# Nanobody variants against a Paenibacillus KTSC domain-containing protein

The target is a KTSC domain-containing protein from Paenibacillus.

Target sequence: MQLSHEAQTLLDICWVNGDPRSTTFIIGEKTNFKGIEFKPNEETYNELLEYQSSSPRPYKIEKFGKFVNLTGRKVK

Starting nanobody sequence: QVQLQESGGGLVQPGGSLRLSCAASGFTFSDYLMNWVRQAPGEGREWVSSISGSDGTTYYADSVKGRFTIARDNVKNTLYLLMDSLKSDDTAVYYCARAPLEGQDTRDGGVSWGQGTQVTVSS

Folding the sequences together gives this model.
Amino acid sequence: MQLSHEAQTLLDICWVNGDPRSTTFIIGEKTNFKGIEFKPNEETYNELLEYQSSSPRPYKIEKFGKFVNLTGRKVK
Amino acid sequence: QVQLQESGGGLVQPGGSLRLSCAASGFTFSDYLMNWVRQAPGEGREWVSSISGSDGTTYYADSVKGRFTIARDNVKNTLYLLMDSLKSDDTAVYYCARAPLEGQDTRDGGVSWGQGTQVTVSS
């Protein structure tokens, strides 16, 4: 599965030098990551949910209405 | 350590108003996106509102737009939710939540949560 630019950008935030990190976004609202402004949508969330099973780096994704929490997990 | 303590909940009749407060400590409050999230009995958590640390931009769930106002006082390190025109559907435990900064090291989770304050809208 190939991630959209938005989904890949969000996932890339969750890893720095092998250390897990977090980010959040609000579906349908403008967000700025790495100086790039974009508007994640339901499709962005669904991509990350689907990709989770095939990702070489594990992460957790949680959704509370339109508020989404994305957390990298340590690779063992 | 990050601490978030909600207060101001209570019992109110439909059409009434409440102001919720969240006292924050253990972090630089003005840097963070702060949030209200609620949970009705037997339901999942539902995002209500957010306010940006950087420019004070506010965001609202459709279900509360025009009725609720989020505000922050960066001098007192306090987050507020002003709730007007309350309905029975607004009955829930309301949580204050701090979103992580972009790429913040949060090995145990991304969002920091308070203990919640109960709001009950009943005739």

All the structures and binding effects described here come from computational prediction rather than measurement.

1. What does the swap Q104Y, in the binder's CDR3 loop, do to the starting sequence? Result: The variant is predicted to bind more weakly. Q104 makes a backbone-to-backbone hydrogen bond with target S22, whereas the tyrosine variant cannot be placed reliably on the target. A backbone bond needs no particular side chain, so the contacts do not explain the loss. The starting design remains the parent sequence, the best so far and the one to which new swaps are applied.

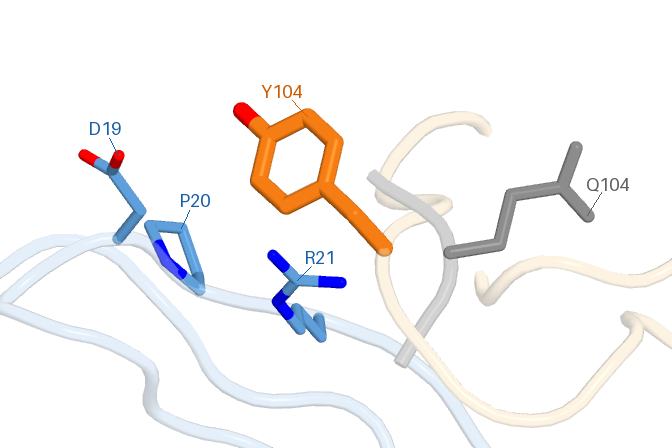
Q104Y near target D19, P20 and R21, with the old side chain in gray, the new one in orange and target residues in blue. Dashes in these pictures mark polar contacts in a single prediction; a bond that most other predictions lack is treated as absent in the text.

2. What happens when G110S adds a small polar side chain to CDR3? Result: Predicted binding is weaker. Binder G110 only grazes target S22, N69 and T71, and with serine the binding arrangement becomes uncertain. There may be little room for a side chain here, or the loop may need glycine's backbone freedom.

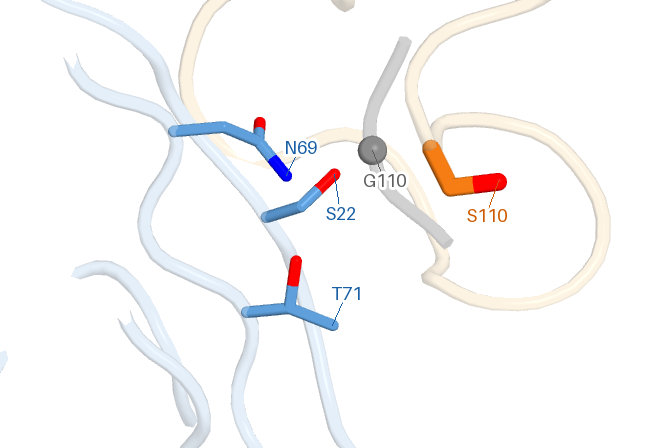
G110S beside target S22, N69 and T71.

3. How does an amide fare at the same position, with G110N? Result: This variant is also predicted to bind more weakly. No dependable structure shows what replaces glycine's light contacts. Serine and asparagine both offer hydrogen bonds, so their shared outcome suggests that small size or flexibility matters more here.

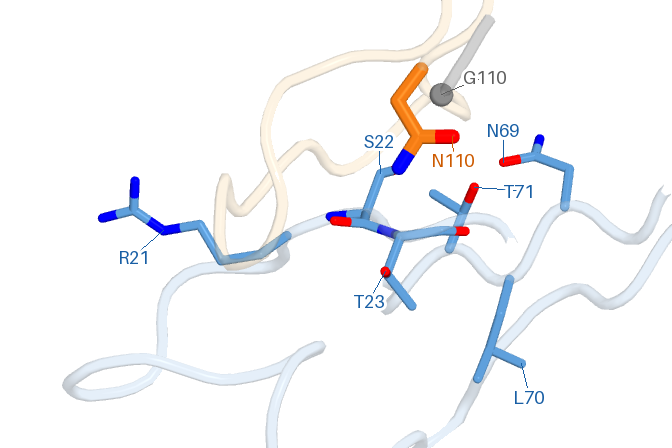
G110N laid onto the earlier design's pose, with target R21, S22, T23, N69, L70 and T71.

4. What follows from N35D in the binder's CDR1? Result: The nanobody is expected to bind more weakly, and the parent sequence is unchanged. N35 rests against target F67, while the aspartate variant has no well-defined placement. The swap keeps the size but adds a charge, which is probably costly to shield from water beside a nonpolar ring.

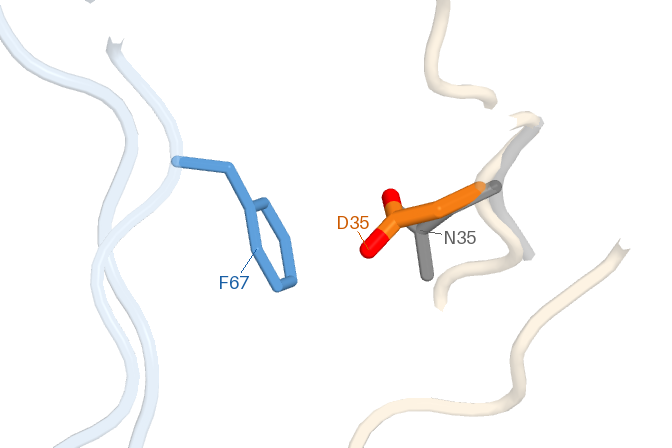
N35D next to target F67.

5. How does D105P, in CDR3, affect binding? Result: The variant is predicted to bind more tightly. D105 lies against target R21, but proline reaches target I13, V16 and F33 as well. Its compact nonpolar ring plausibly suits this largely hydrophobic patch and may also stiffen the loop. The binder shifts, bringing its L33 against target F67 and its L101 backbone into hydrogen bonds with target T23 and T24. In exchange, binder W47 leaves target I26, binder E102 leaves target F33, and binder G103 loses its backbone bond to target S22. D105P joins the parent sequence.

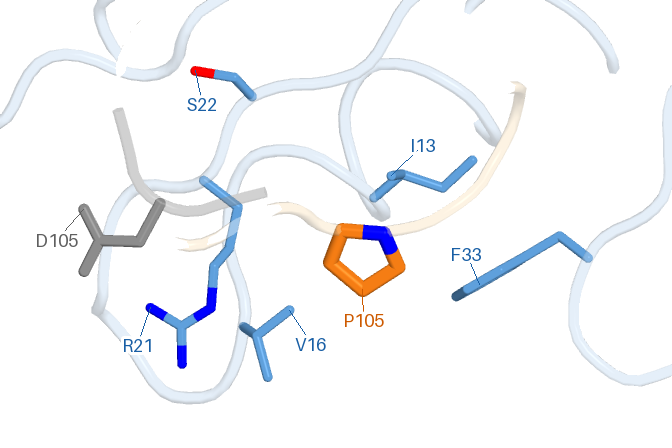
D105P with the old binder laid onto the new pose, among target I13, V16, R21, S22 and F33.

6. What does another CDR3 proline, R107P, do? Result: The variant is predicted to bind more weakly than the new parent sequence. R107 lies against target R21 despite their shared positive charge, while proline makes no lasting contact. The binder moves again: its W47 gains contacts with target I26, F64 and K66, but the recently gained contacts of its L33 and L101 disappear. Any relief from charge repulsion seems to be outweighed by lost packing or an altered loop shape.

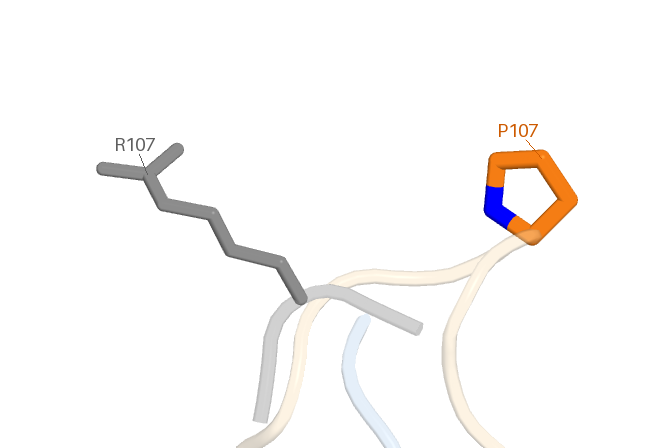
R107P with the old binder laid onto the new pose and no target residue close enough to draw.

7. What if L33R in CDR1 accompanies R107P in CDR3? Result: Modelled binding is again weaker, and neither swap is kept. In the parent sequence, L33 meets target F67 and R107 meets target R21; the variant's contacts are uncertain. A charged arginine may be a poor substitute for leucine beside an aromatic ring, but R107P is unfavorable by itself, so L33R cannot be assigned the blame.

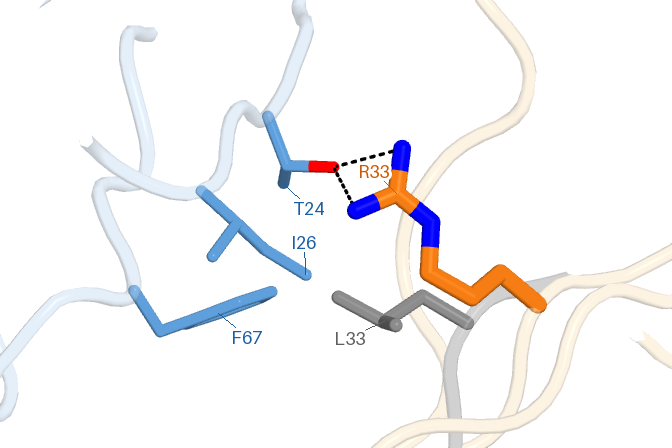
L33R near target T24, I26 and F67.

8. How does valine compare with proline in the CDR3 swap P105V? Result: The variant is predicted to bind far more weakly. P105 nestles among target I13, V16, R21 and F33, and with valine no reliable complex emerges. Valine is also small and nonpolar, so hydrophobicity alone seems insufficient. Proline's ring shape or its restraint on the backbone probably matters.

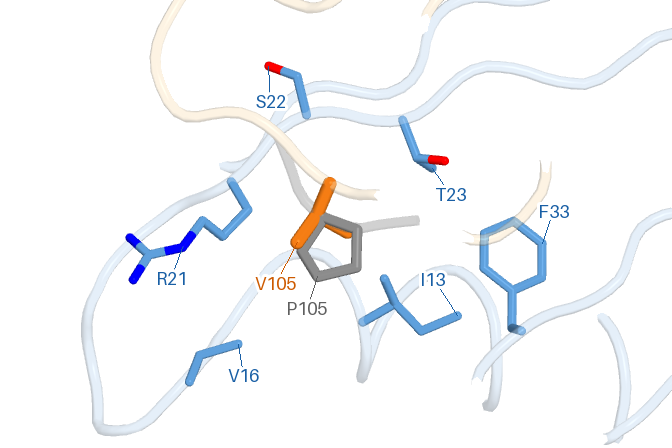
P105V among target I13, V16, R21, S22, T23 and F33.

9. What comes of placing two amides in CDR3, with T106Q and G109N? Result: Computed binding is much weaker. Binder T106 sits against target S22 and hydrogen-bonds to its backbone, while binder G109 brushes the same residue. The variant cannot be positioned with confidence. Larger side chains may crowd this close approach to the target strand, though the two effects cannot be separated.

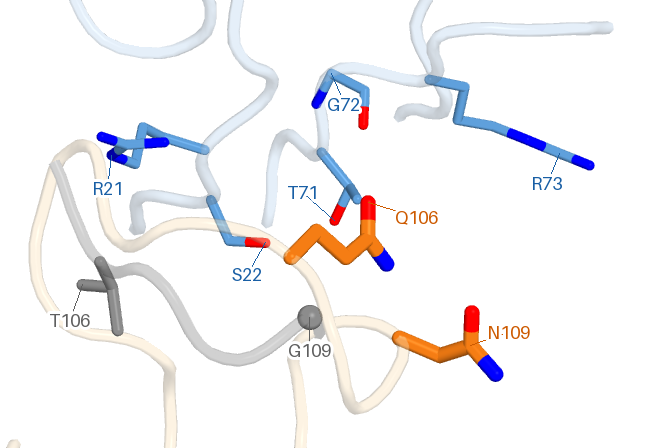
T106Q and G109N laid onto the earlier design's pose, with target R21, S22, T71, G72 and R73.

10. What is the effect of two acidic swaps, L33D in CDR1 and G103E in CDR3? Result: The pair is predicted to make the nanobody bind far more weakly. In the parent sequence, L33 contacts target F67 and the G103 backbone bonds to target T23 and T24. The variant gives no trustworthy arrangement to compare. A charge beside the target's ring, a side chain where the backbones meet, or both could be responsible.

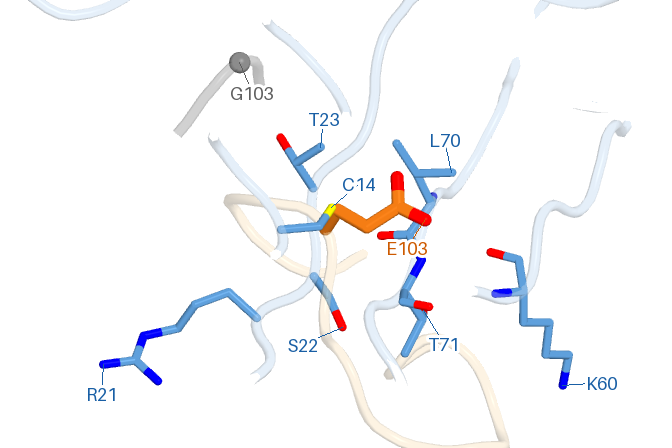
G103E laid onto the earlier design's pose, with target C14, R21, S22, T23, K60, L70 and T71.

11. How does a different kind of ring behave in CDR3, with P105H? Result: Much weaker binding is predicted, so proline stays. Its fit against target I13, V16, R21 and F33 gives way to an unresolved binding mode. Histidine is larger and more polar, and like valine and the original aspartate it does not tie back onto the backbone. This supports a role for proline's particular geometry.

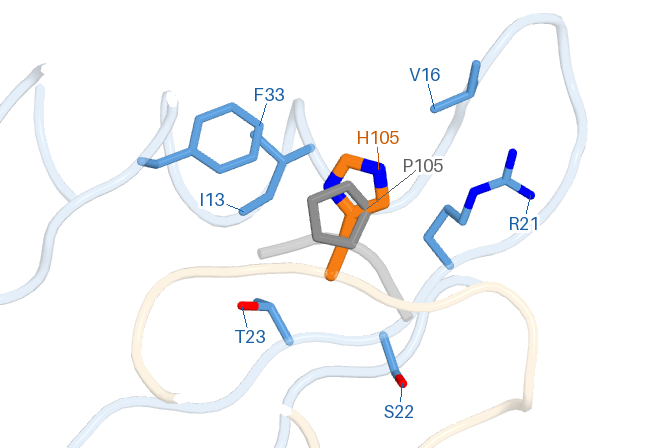
P105H among target I13, V16, R21, S22, T23 and F33.

12. What does the conservative CDR3 swap L101M change? Result: The variant is predicted to bind far more tightly. The L101 backbone hydrogen-bonds to target T23 and T24, whereas M101 only skims them, so the local contacts do not explain the gain. Elsewhere, binder W47 picks up target I26 and K66, binder L33 moves from target F67 to T24, and binder A99 leaves target T24. The flexible, unbranched methionine may act indirectly, by letting the loop settle differently. The parent sequence now carries L101M and D105P.

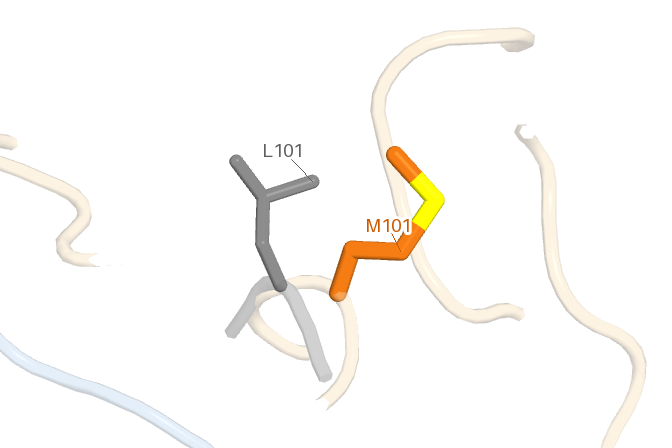
L101M, with no target residue near enough to be shown.

13. What happens with an aromatic side chain there, in M101F? Result: The nanobody is expected to bind much more weakly. Methionine's faint contact with target T23 and T24 becomes an equally faint one with target S22. Binder R45 gains a salt bridge to target E62, and binder A99 and P100 settle against target T24. However, the contact of binder L33 and the backbone bond of binder P100 with T24 are lost, and A99 leaves target F67. The rigid ring may disturb how neighboring residues sit, and methionine is retained.

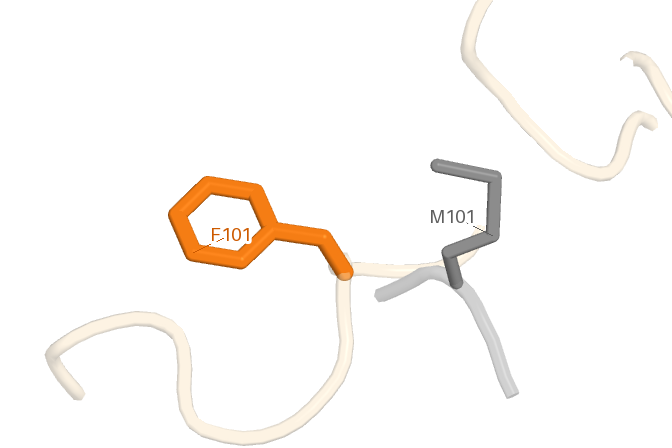
M101F, with no target residue within drawing distance.

14. How does the binder respond to E102Y in CDR3? Result: It is predicted to bind far more weakly. E102 has only glancing contact with target T23, T24, T31 and N32, while tyrosine presses against target N32 and F33. The adjacent backbone changes partners: binder G103 trades bonds with target T23 and T24 for R21 and S22, and binder Q104 trades target T23 for S22. This slip along the strand probably costs more than the new packing supplies.

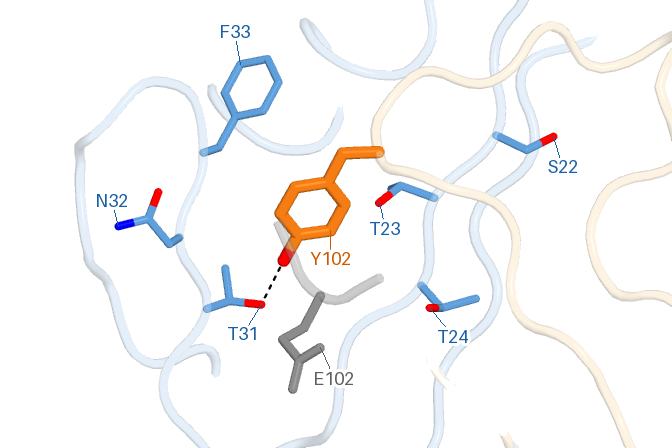
E102Y with the old binder laid onto the new pose, beside target S22, T23, T24, T31, N32 and F33.

15. What do the CDR3 swaps E102L and Q104Y do together? Result: The variant is predicted to bind more tightly. Where glutamate makes only light contact, L102 lies against target T24, F25 and I26, a largely nonpolar stretch that should suit leucine. Y104 keeps the backbone bond that Q104 makes to target T23. The contacts point toward leucine, but Q104Y appears alone only in the starting sequence, so credit here cannot be divided. Both swaps enter the parent sequence.

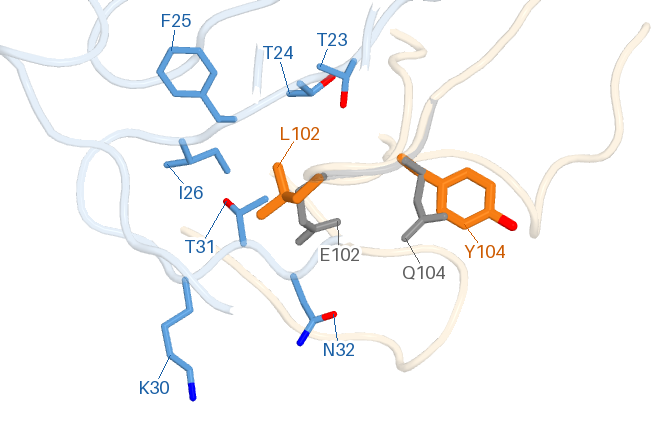
E102L and Q104Y with target T23, T24, F25, I26, K30, T31 and N32.

16. What follows when N35I in CDR1 is paired with T106Y in CDR3? Result: Predicted binding is far weaker. N35 contacts target F67, but isoleucine, although more hydrophobic, finds no stable partner. Y106 preserves threonine's backbone bond to target S22. Meanwhile, binder L33 moves from target T24 to F67, binder W47 loses target K66, and binder Y59 loses target E29. Either swap could be unsettling the wider interface, and neither is kept.

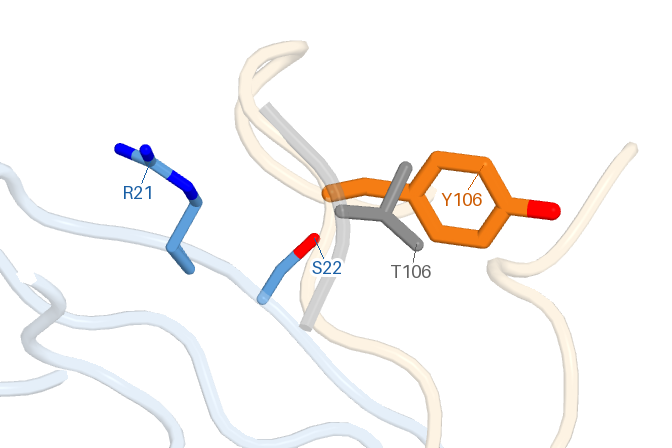
T106Y beside target R21 and S22.

17. How does CDR3 fare with M101G and L102N? Result: The variant is predicted to bind much more weakly, leaving the parent sequence as it is. G101 skims target T23 and T24 just as methionine does. N102 gives up leucine's contacts with target T24, F25 and I26, instead resting on target T31 and hydrogen-bonding to it and to the target K30 backbone. These polar bonds may not repay the lost nonpolar contact, or glycine may loosen the loop; the pair does not distinguish these explanations.

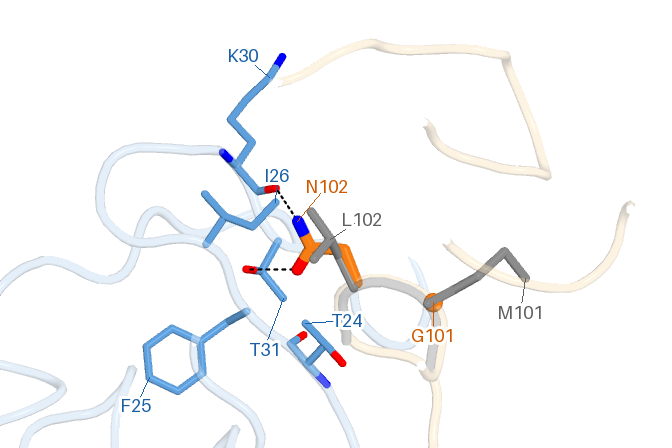
M101G and L102N with target T24, F25, I26, K30 and T31.

The best design overall is variant 15, which carries L101M, E102L, Q104Y and D105P. It has a confidently modelled interface and is predicted to bind far more tightly than the starting nanobody.

Final sequence: QVQLQESGGGLVQPGGSLRLSCAASGFTFSDYLMNWVRQAPGEGREWVSSISGSDGTTYYADSVKGRFTIARDNVKNTLYLLMDSLKSDDTAVYYCARAPMLGYPTRDGGVSWGQGTQVTVSS

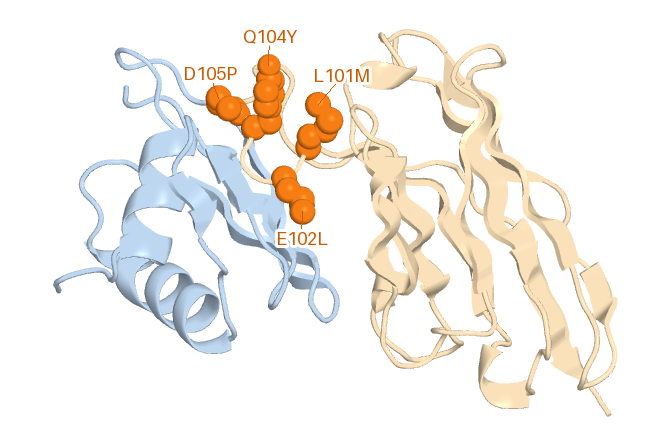
The whole final complex, with the target in pale blue, the binder in pale orange and the side chains that differ from the start as orange spheres.

Against this target, the predictions favor a CDR3 that lays its backbone along target S22, T23 and T24, with hydrogen bonds from binder P100, G103, Y104, T106 and G110. They favor proline at binder position 105, facing target I13, V16, R21 and F33, and methionine at 101, whose benefit appears indirect. Leucine at binder position 102 covers target T24, F25 and I26 and is favored in combination with Y104.

The other main surface centers on target F64 and F67. Binder framework residues R45, W47 and W113 meet F64, while binder N35, W47, A99 and V111 surround F67 with uncharged side chains. Around these, binder L33 contacts target T24, binder Y59 contacts target I26 and E29, and binder D62 forms a salt bridge with target K66.

In the binder, the predictions argue against replacing P105 or G110, putting a negative charge at 35, installing aromatic rings at 101 or 102, and swapping R107 for proline. They favor side chains that fit the target's nonpolar patches while preserving the backbone pairing along its strand.